# Substitutions in an antibody against a DUF3572 protein

Our target is the DUF3572 domain-containing protein from Alphaproteobacteria.

Target sequence: MRQSKPSAQAETIALNLLEYIASDGDRLAAFLGTTGFAAGDLRAAAGNPEFLAGVMDYAFGNEPLLVDYASSFRITPEELARAHHQLCGGTM

Starting antibody Fv, numbered sequentially along each chain: VH: EVQLQQSGAELVKPGASVKLSCTASGFSELDPNQHWVKQRPEQGLEWIGRILTVLDIIKYDPKFQGKATITADTSSNTAYLQLSSLTSEDTAVYYCARTSVLEYWGQGTTLTVSS VL: DIVLTQSQKFMSTSVGDRVSVTCKASQNINSKLAWYQQKPGQSPKALIYSASTRYSGVPDRFTGSGSGTDFTLTISNVQSEDLAEYFCQQYDALPYTFGGGTKLEIK

Here is the predicted structure of the unmutated complex.
């Protein structure tokens, strides 16, 4: 059994988190209000590794969201922390 | 105040294609999810897919990939469901629904596929 | 796919009674379950989300409970207008799926 490449898995986890946030009106509103992004800019921003690191930063500052996302996608806290580190540590 | 208005009933022949529409009014711009659901008397409710307009992401139940195509026109607040290569199994009522948990439902569009 | 099983397809009750509609998920979905009411000839109406939270305007006699795999919609003080089919739906994982429905008859 091989582990996926850290940066590829980390990007996937962050993209899925962004979709999870955007798929619920209350989650999206809170994200936009806290981060200052405009809804119309999210599609283009999703291709930017620095933006994805910011999405992870947002979630790590919002424990209820992070826990709910992890449960829904069956991601361990360790996998989430590793993905966060890799995106913020310059691996992307 | 909120409304999902669907296009009228369709009677079509096998092998054809059809495009159904759903126009939203009164909704907050902060809930961009638009879903499609199929209902047949013996099969119940089946989620077809959804479009997440803020990210332009479309997801389908694998059973409907190749059968259904979901699109949207944000300028007119209208979502579309195109069904191709129609067979009698596609005879159903089709609903559009909005919010992440399908809170609001359109009135339904009856599609009848008959030779 | 997550399978939702509503073991009773038909139920009969009387005005004023209490009835419970059950829904069992094939795997843990936490509380990511909604309940819908569909009256004859109408589109579905959302009653409950997050297993137990009523939507605005839904009467207090509708109560959702459960978590994990076992969920219940309880209708207390049943009224004649509660004649409908009731569906559970999970939104924990794509594809979203529905239970087979429970038709409630009021005598």
């Amino acid at each position: 059994m091989r582990q996926s490449k850290p940066s590829a898995q980390a990007e996937t986890i962050a993209l899925n988190l962004l979709e999870y946030i955007a798929s619920d009106g209350d989650r999206l509103a809170a994200f936009l209000g806290t981060t200052g992004f405009a809804a119309g800019d999210l599609r283009a921003a999703a291709g930017n590794p620095e933006f994805l690191a910011g999405v992870m930063d947002y979630a790590f500052g919002n424990e209820p969201l992070l826990v709910d996302y992890a449960s829904s996608f069956r991601i361990t806290p360790e996998e989430l922390a590793r993905a966060h580190h890799q995106l913020c540590g310059g691996t992307m | 105040e909120v409304q999902l208005q669907q296009s009228g009933a369709e009677l079509v022949k096998p092998g054809a294609s059809v495009k159904l529409s759903c126009t939203a009014s009164g909704f907050s711009e902060l809930d961009p999810n638009q879903h499609w659901v199929k209902q047949r008397p013996e099969q119940g409710l089946e989620w077809i897919g959804r479009i997440l307009t803020v990210l332009d992401i479309i997801k389908y139940d694998p059973k409907f990939q190749g059968k259904a195509t979901i699109t949207a026109d944000t300028s007119s607040n209208t979502a579309y469901l195109q069904l191709s290569s129609l067979t009698s199994e596609d005879t159903a009522v089709y609903y559009c629904a909005r919010t992440s948990v399908l809170e609001y439902w359109g009135q339904g569009t009856t599609l009848t596929v008959s030779s | 796919d997550i399978v939702l099983t509503q073991s009773q397809k038909f139920m009969s009750t009387s005005v004023g009674d209490r009835v419970s509609v059950t829904c069992k998920a094939s795997q843990n979905i936490n509380s990511k379950l909604a309940w819908y009411q569909q009256k004859p000839g109408q589109s579905p109406k959302a009653l409950i989300y997050s297993a137990s939270t009523r939507y605005s305007g839904v009467p207090d006699r509708f109560t959702g409970s459960g978590s994990g795999t076992d969920f219940t919609l309880t209708i207390s003080n049943v009224q004649s207008e509660d004649l409908a089919e009731y569906f559970c739906q999970q939104y924990d994982a794509l594809p979203y799926t529905f239970g087979g429905g429970t038709k409630l008859e009021i005598k």

Nothing here is measured at the bench; every structure and every change in binding is a model's prediction.

## Mutant 1

We begin with heavy-chain L30R and L55N. L30, in CDR-H1, rests against target A29, and L55, in CDR-H2, against target L18, A22 and L42.

Predicted affinity falls sharply, and the antibody cannot be placed reliably. Polar side chains probably suit these nonpolar surfaces poorly, though either substitution could be responsible. The starting design remains the running best.

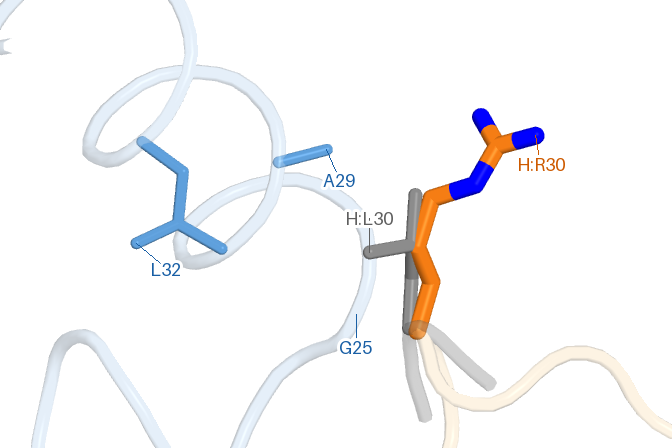
Heavy-chain L30R overlaid on the earlier pose, with the old side chain gray, the new one orange, and target G25, A29 and L32 blue. These views use one predicted model apiece and draw its polar contacts as dashes; only those that persist from model to model count as bonds in the text.

## Mutant 2

Next come heavy-chain P32N and N33T, in CDR-H1. P32 grazes target A22 and L28, while N33 lies against target S23 and hydrogen-bonds to its backbone.

Predicted affinity rises greatly, and this becomes the running best. N32 hydrogen-bonds to the target's A22 backbone, T33 keeps the S23 bond, and heavy-chain V54 trades target A39 for L42. Asparagine can donate a hydrogen bond where proline cannot, which plausibly helps, but we cannot divide the credit.

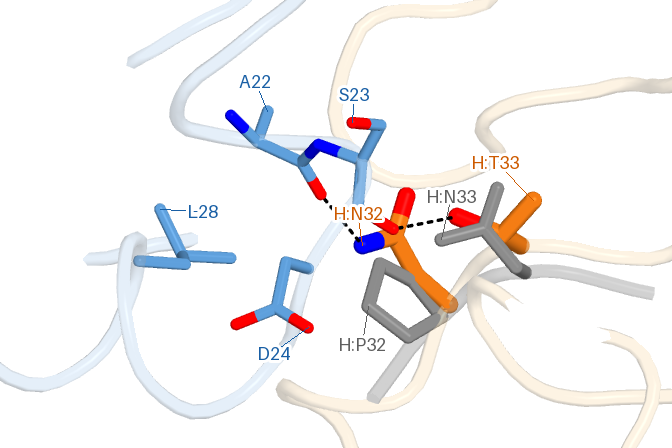
Heavy-chain P32N and N33T beside target A22, S23, D24 and L28.

## Mutant 3

Now consider heavy-chain K59E. This CDR-H2 lysine forms a salt bridge with target E19.

We see a steep fall in predicted affinity, with no dependable pose. The likely reason is that an attraction has become a repulsion between two carboxylates.

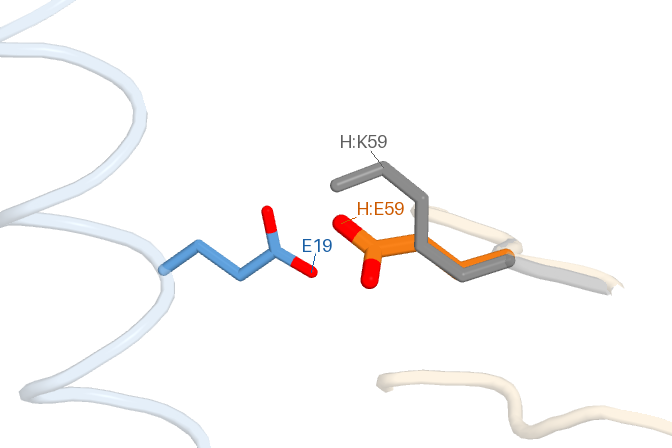
Heavy-chain K59E overlaid on the earlier pose, near target E19.

## Mutant 4

Here heavy-chain S100L, in CDR-H3, joins light-chain D92F, in CDR-L3. S100 hydrogen-bonds to target D24; D92 hydrogen-bonds to target S72 and forms a salt bridge with R74.

Predicted affinity rises, so we carry both forward. L100 lies against target S23 and D24, while F92 covers target S71 and S72, bonding to S72 through its own backbone. Elsewhere, heavy-chain E29 reaches target A39, and light-chain K32 loses its S72 bond and sits near the like-charged target R27. Added burial from one or both substitutions may outweigh the lost polar contacts.

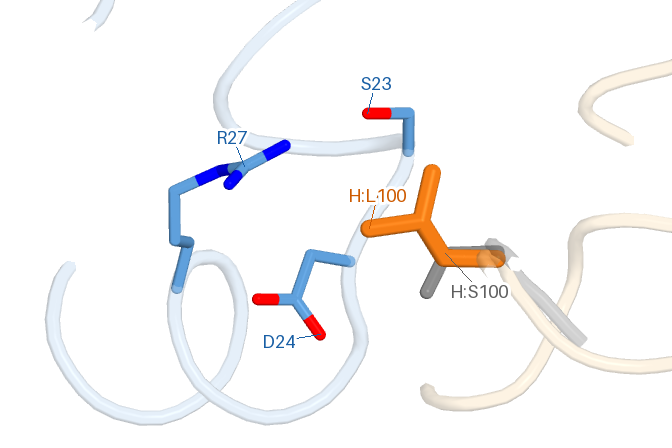
Heavy-chain S100L with target S23, D24 and R27.

## Mutant 5

Back in CDR-H2, we have heavy-chain L55R and D56E. L55 occupies the target's L18, A22 and L42 patch, and D56 leans on target R43.

Predicted affinity falls a long way, and no convincing complex emerges. D56E keeps its charge, so the likelier culprit is arginine on a hydrophobic patch.

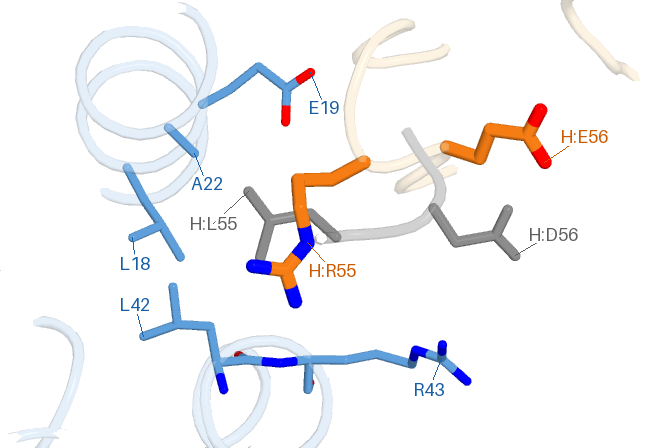
Heavy-chain L55R and D56E with target L18, A22, L42 and R43.

## Mutant 6

Take heavy-chain N32D with light-chain A93N. N32 bonds to the target's A22 backbone, whereas A93 only brushes target S72.

The pair brings a fall in predicted affinity. N93 gains a bond to the target's S72 backbone, but D32 loses the A22 bond and light-chain F92 loses its own to S72. Aspartate lacks asparagine's amide donor, which may explain part of the cost.

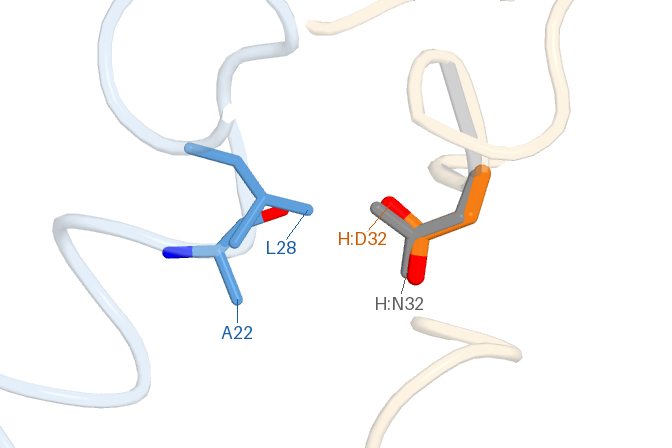
Heavy-chain N32D beside target A22 and L28.

## Mutant 7

This mutant combines heavy-chain L52K and V54H. L52 sits against target E19, A22 and S23; V54 skims target A22, L28, A39, L42 and R43.

Predicted affinity falls heavily, leaving the pose uncertain. A long, charged lysine may fit badly so close to the helix, although the histidine could also contribute.

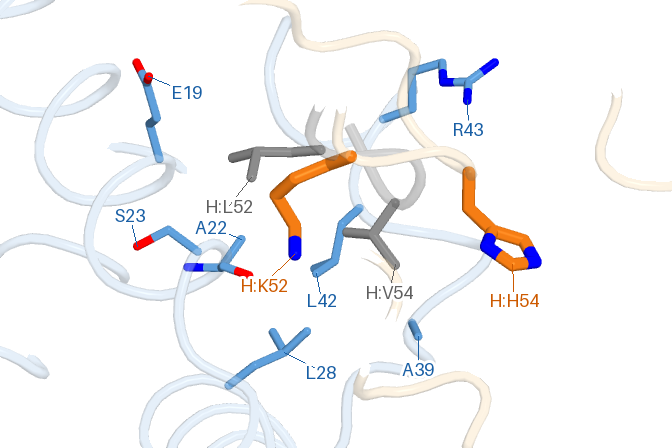
Heavy-chain L52K and V54H overlaid on the earlier pose, near target E19, A22, S23, A39 and L42.

## Mutant 8

Now we pair heavy-chain N32A with light-chain K32Q. The asparagine bonds to the target's A22 backbone; the CDR-L1 lysine bonds to target Y20 and lies near R27.

The fall in predicted affinity is large. The antibody docks differently, with the alanine just reaching target E19 and the glutamine meeting target Q9, I75 and E79. Losing either hydrogen bond, or both, may undermine the original arrangement.

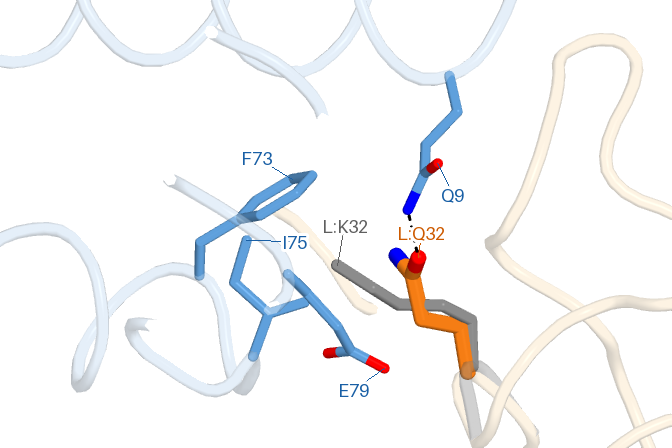
Light-chain K32Q near target Q9, I75 and E79, with the earlier antibody overlaid on the mutant's pose.

## Mutant 9

What about heavy-chain L55F and D56P? Recall that L55 meets target L18, A22 and L42, and D56 meets R43.

Predicted affinity falls steeply. The pose shifts, F55 misses L18, and P56 hardly reaches R43. The ring may fit less well than leucine, or proline may distort the loop.

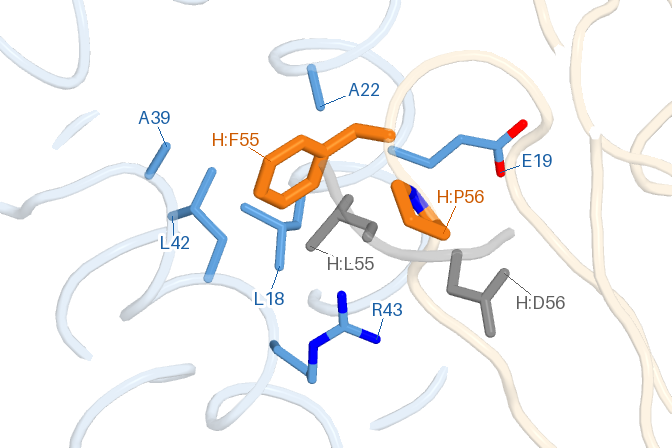
Heavy-chain L55F and D56P with target L18, A22, L42 and R43.

## Mutant 10

Heavy-chain L55W comes with I57G. L55 fills that same hydrophobic patch, and I57 rests on target E19.

Here predicted affinity falls far below the running best. Yet W55 touches target L18, E19, A22, L42 and R43, and heavy-chain D56 gains a salt bridge to R43, so contacts alone explain little. G57 all but loses E19, and glycine may loosen the loop.

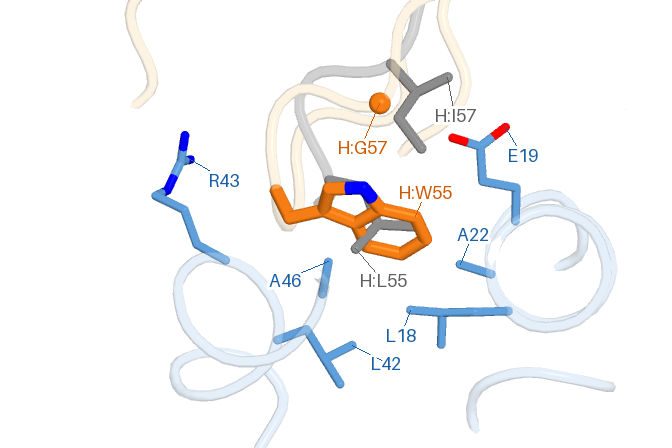
Heavy-chain L55W and I57G with target L18, E19, A22, L42 and R43.

## Mutant 11

We turn to heavy-chain L52Y alone, replacing the leucine against target E19, A22 and S23.

The result is a sharp fall in predicted affinity, without a trustworthy pose. There is probably too little room for tyrosine against this helix.

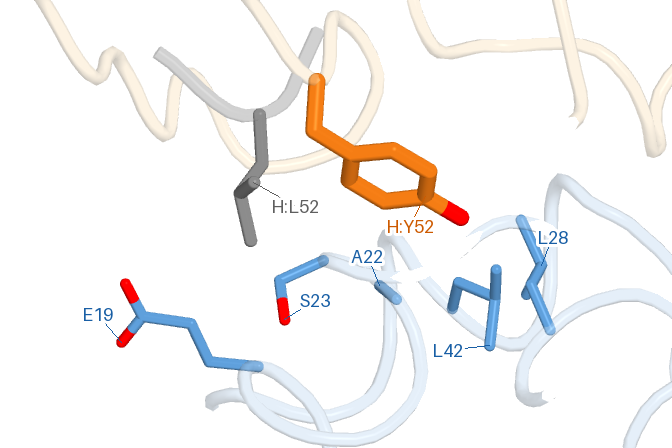
Heavy-chain L52Y beside target E19, A22 and S23.

## Mutant 12

Heavy-chain L100S restores the starting serine, alongside light-chain K32I. L100 contacts target S23 and D24, and K32 bonds to target Y20.

Predicted affinity falls substantially. In a different pose, S100 bonds to target N16 and I32 touches target Q9. Both mutants lacking this lysine relocate, suggesting that it helps set the orientation, but neither changes it alone.

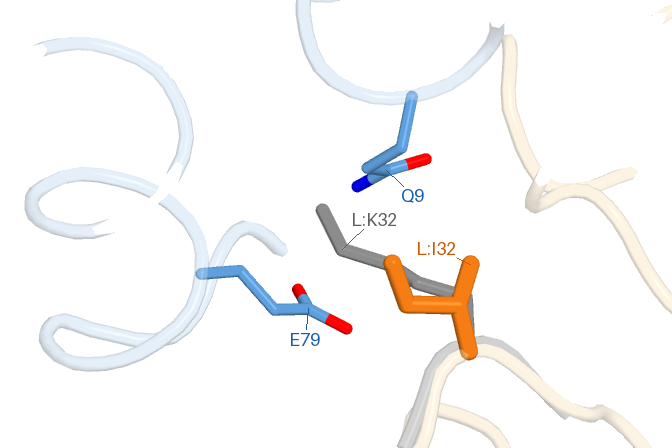
Light-chain K32I near target Q9 and E79, with the earlier antibody overlaid on the mutant's pose.

## Mutant 13

Next is heavy-chain R50Q, in CDR-H2. The arginine forms a salt bridge with target E19.

Predicted affinity holds about level, and the running best keeps its arginine. Q50 makes no lasting target contact, while heavy-chain V54 picks up target A39. The bridge seems dispensable, perhaps because heavy-chain K59 still pairs with E19.

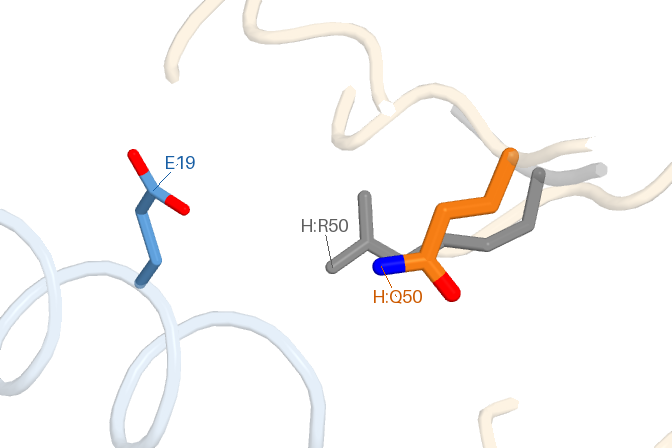
Heavy-chain R50Q with target E19.

## Mutant 14

Consider heavy-chain L52V, again at the leucine touching target E19, A22 and S23.

Predicted affinity rises, giving us a new running best. V52 keeps A22 and S23 but releases E19. Meanwhile heavy-chain V54, L55 and I57 gain target A39, E19 and L15, respectively. The smaller side chain probably lets the loop settle closer.

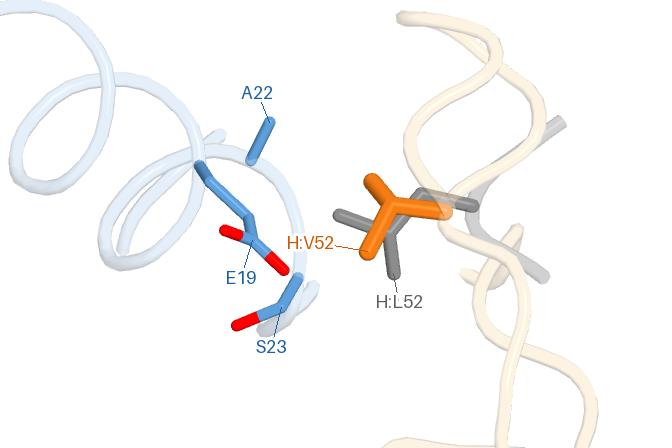
Heavy-chain L52V beside target E19, A22 and S23.

## Mutant 15

Heavy-chain L30V makes the same exchange in CDR-H1, where the leucine now touches target L28 and A29.

There is little change in predicted affinity, so we keep leucine. V30 holds both contacts and adds target G25, while heavy-chain V54 loses target A39. These differences may offset each other.

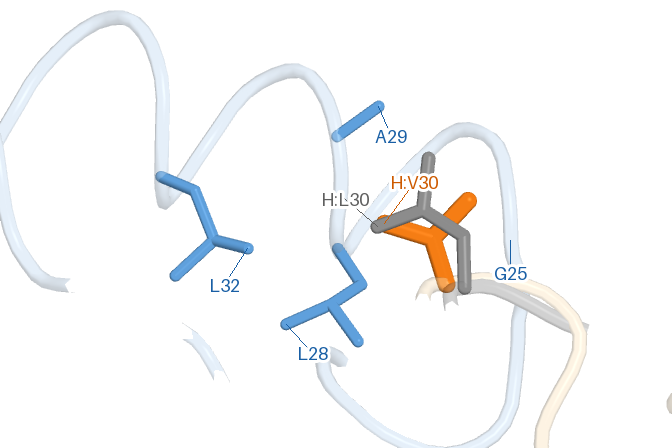
Heavy-chain L30V with target G25, L28, A29 and L32.

## Mutant 16

Now take heavy-chain R50A and L55D. R50 pairs with target E19, and L55 contacts target L18, E19, A22 and L42.

Predicted affinity falls drastically, and the model finds no reliable placement. Since position 50 tolerates glutamine, suspicion rests on the aspartate, which would bring negative charge to a hydrophobic patch beside E19.

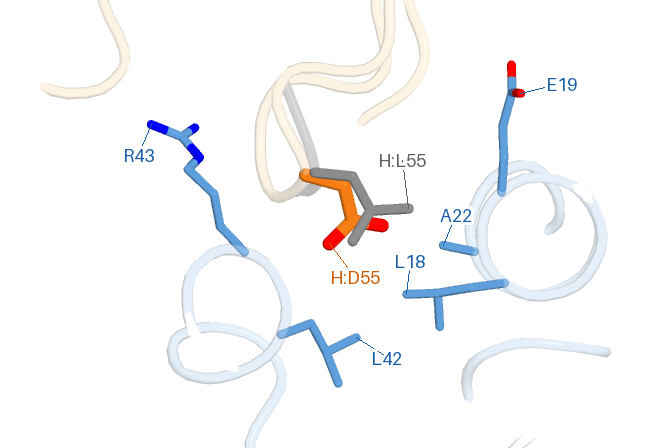
Heavy-chain L55D overlaid on the earlier pose, near target L18, E19, A22 and L42.

## Mutant 17

Light-chain A93G removes a methyl group in CDR-L3, where the alanine grazes target S72.

Predicted affinity is essentially unchanged, and alanine stays. G93 has no persistent target contact, so the methyl apparently contributes little.

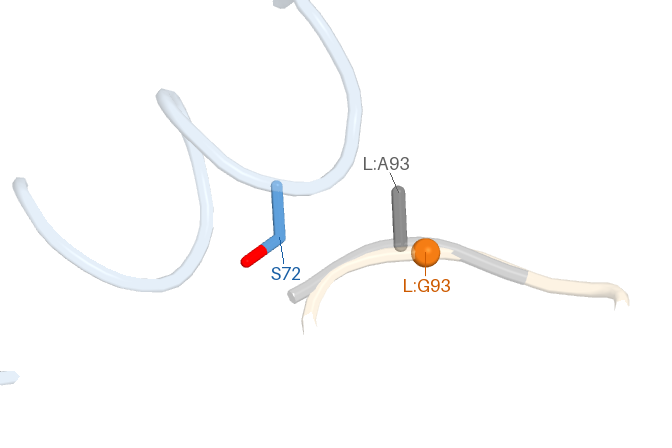
Light-chain A93G beside target S72.

## Mutant 18

Heavy-chain I57N replaces an isoleucine lying against target L15 and E19.

Predicted affinity stays about the same, and the running best stands. N57 retains E19 but loses L15, and heavy-chain V54 loses target A39, suggesting that both lost contacts are minor.

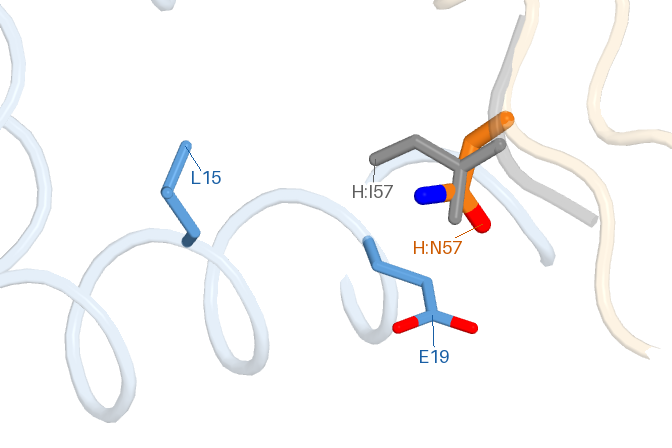
Heavy-chain I57N with target L15 and E19.

## What this target wants

The overall best is mutant 14, carrying heavy-chain P32N, N33T, L52V and S100L with light-chain D92F. Its predicted affinity is far above the starting design's, and its interface is modelled with confidence.

Final sequence: VH: EVQLQQSGAELVKPGASVKLSCTASGFSELDNTQHWVKQRPEQGLEWIGRIVTVLDIIKYDPKFQGKATITADTSSNTAYLQLSSLTSEDTAVYYCARTLVLEYWGQGTTLTVSS VL: DIVLTQSQKFMSTSVGDRVSVTCKASQNINSKLAWYQQKPGQSPKALIYSASTRYSGVPDRFTGSGSGTDFTLTISNVQSEDLAEYFCQQYFALPYTFGGGTKLEIK

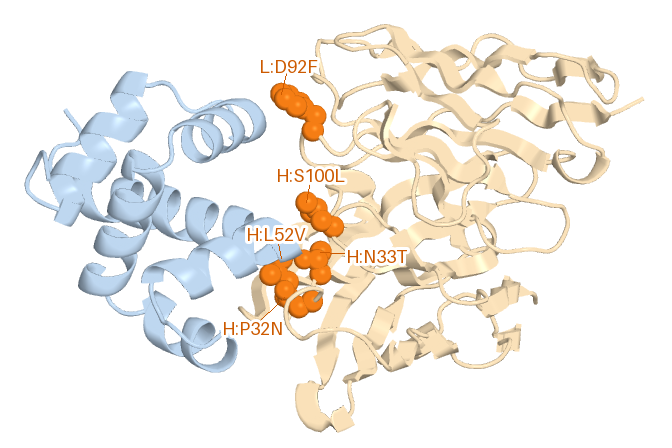
The final complex, with the target pale blue, the antibody pale orange, and substituted side chains as orange spheres.

The predictions favor a close heavy-chain fit around target E19, A22 and S23. In CDR-H2, that means a small hydrophobic residue at 52, leucine at 55 against target L18, A22 and L42, and lysine at 59 opposite E19. They also favor two pairs, each introduced together: heavy-chain N32 and T33, which bond to the target's backbone, and heavy-chain L100 with light-chain F92, which add nonpolar contact. Light-chain K32 seems worth keeping, although its final contacts do not show why.

Heavy-chain positions 30, 50 and 57 and light-chain 93 each tolerate the one substitution tried alone there. What the predictions discourage is negative charge at heavy-chain 59, bulk at heavy-chain 52 and, judging only from double mutants, polar, charged or aromatic replacements for heavy-chain L55.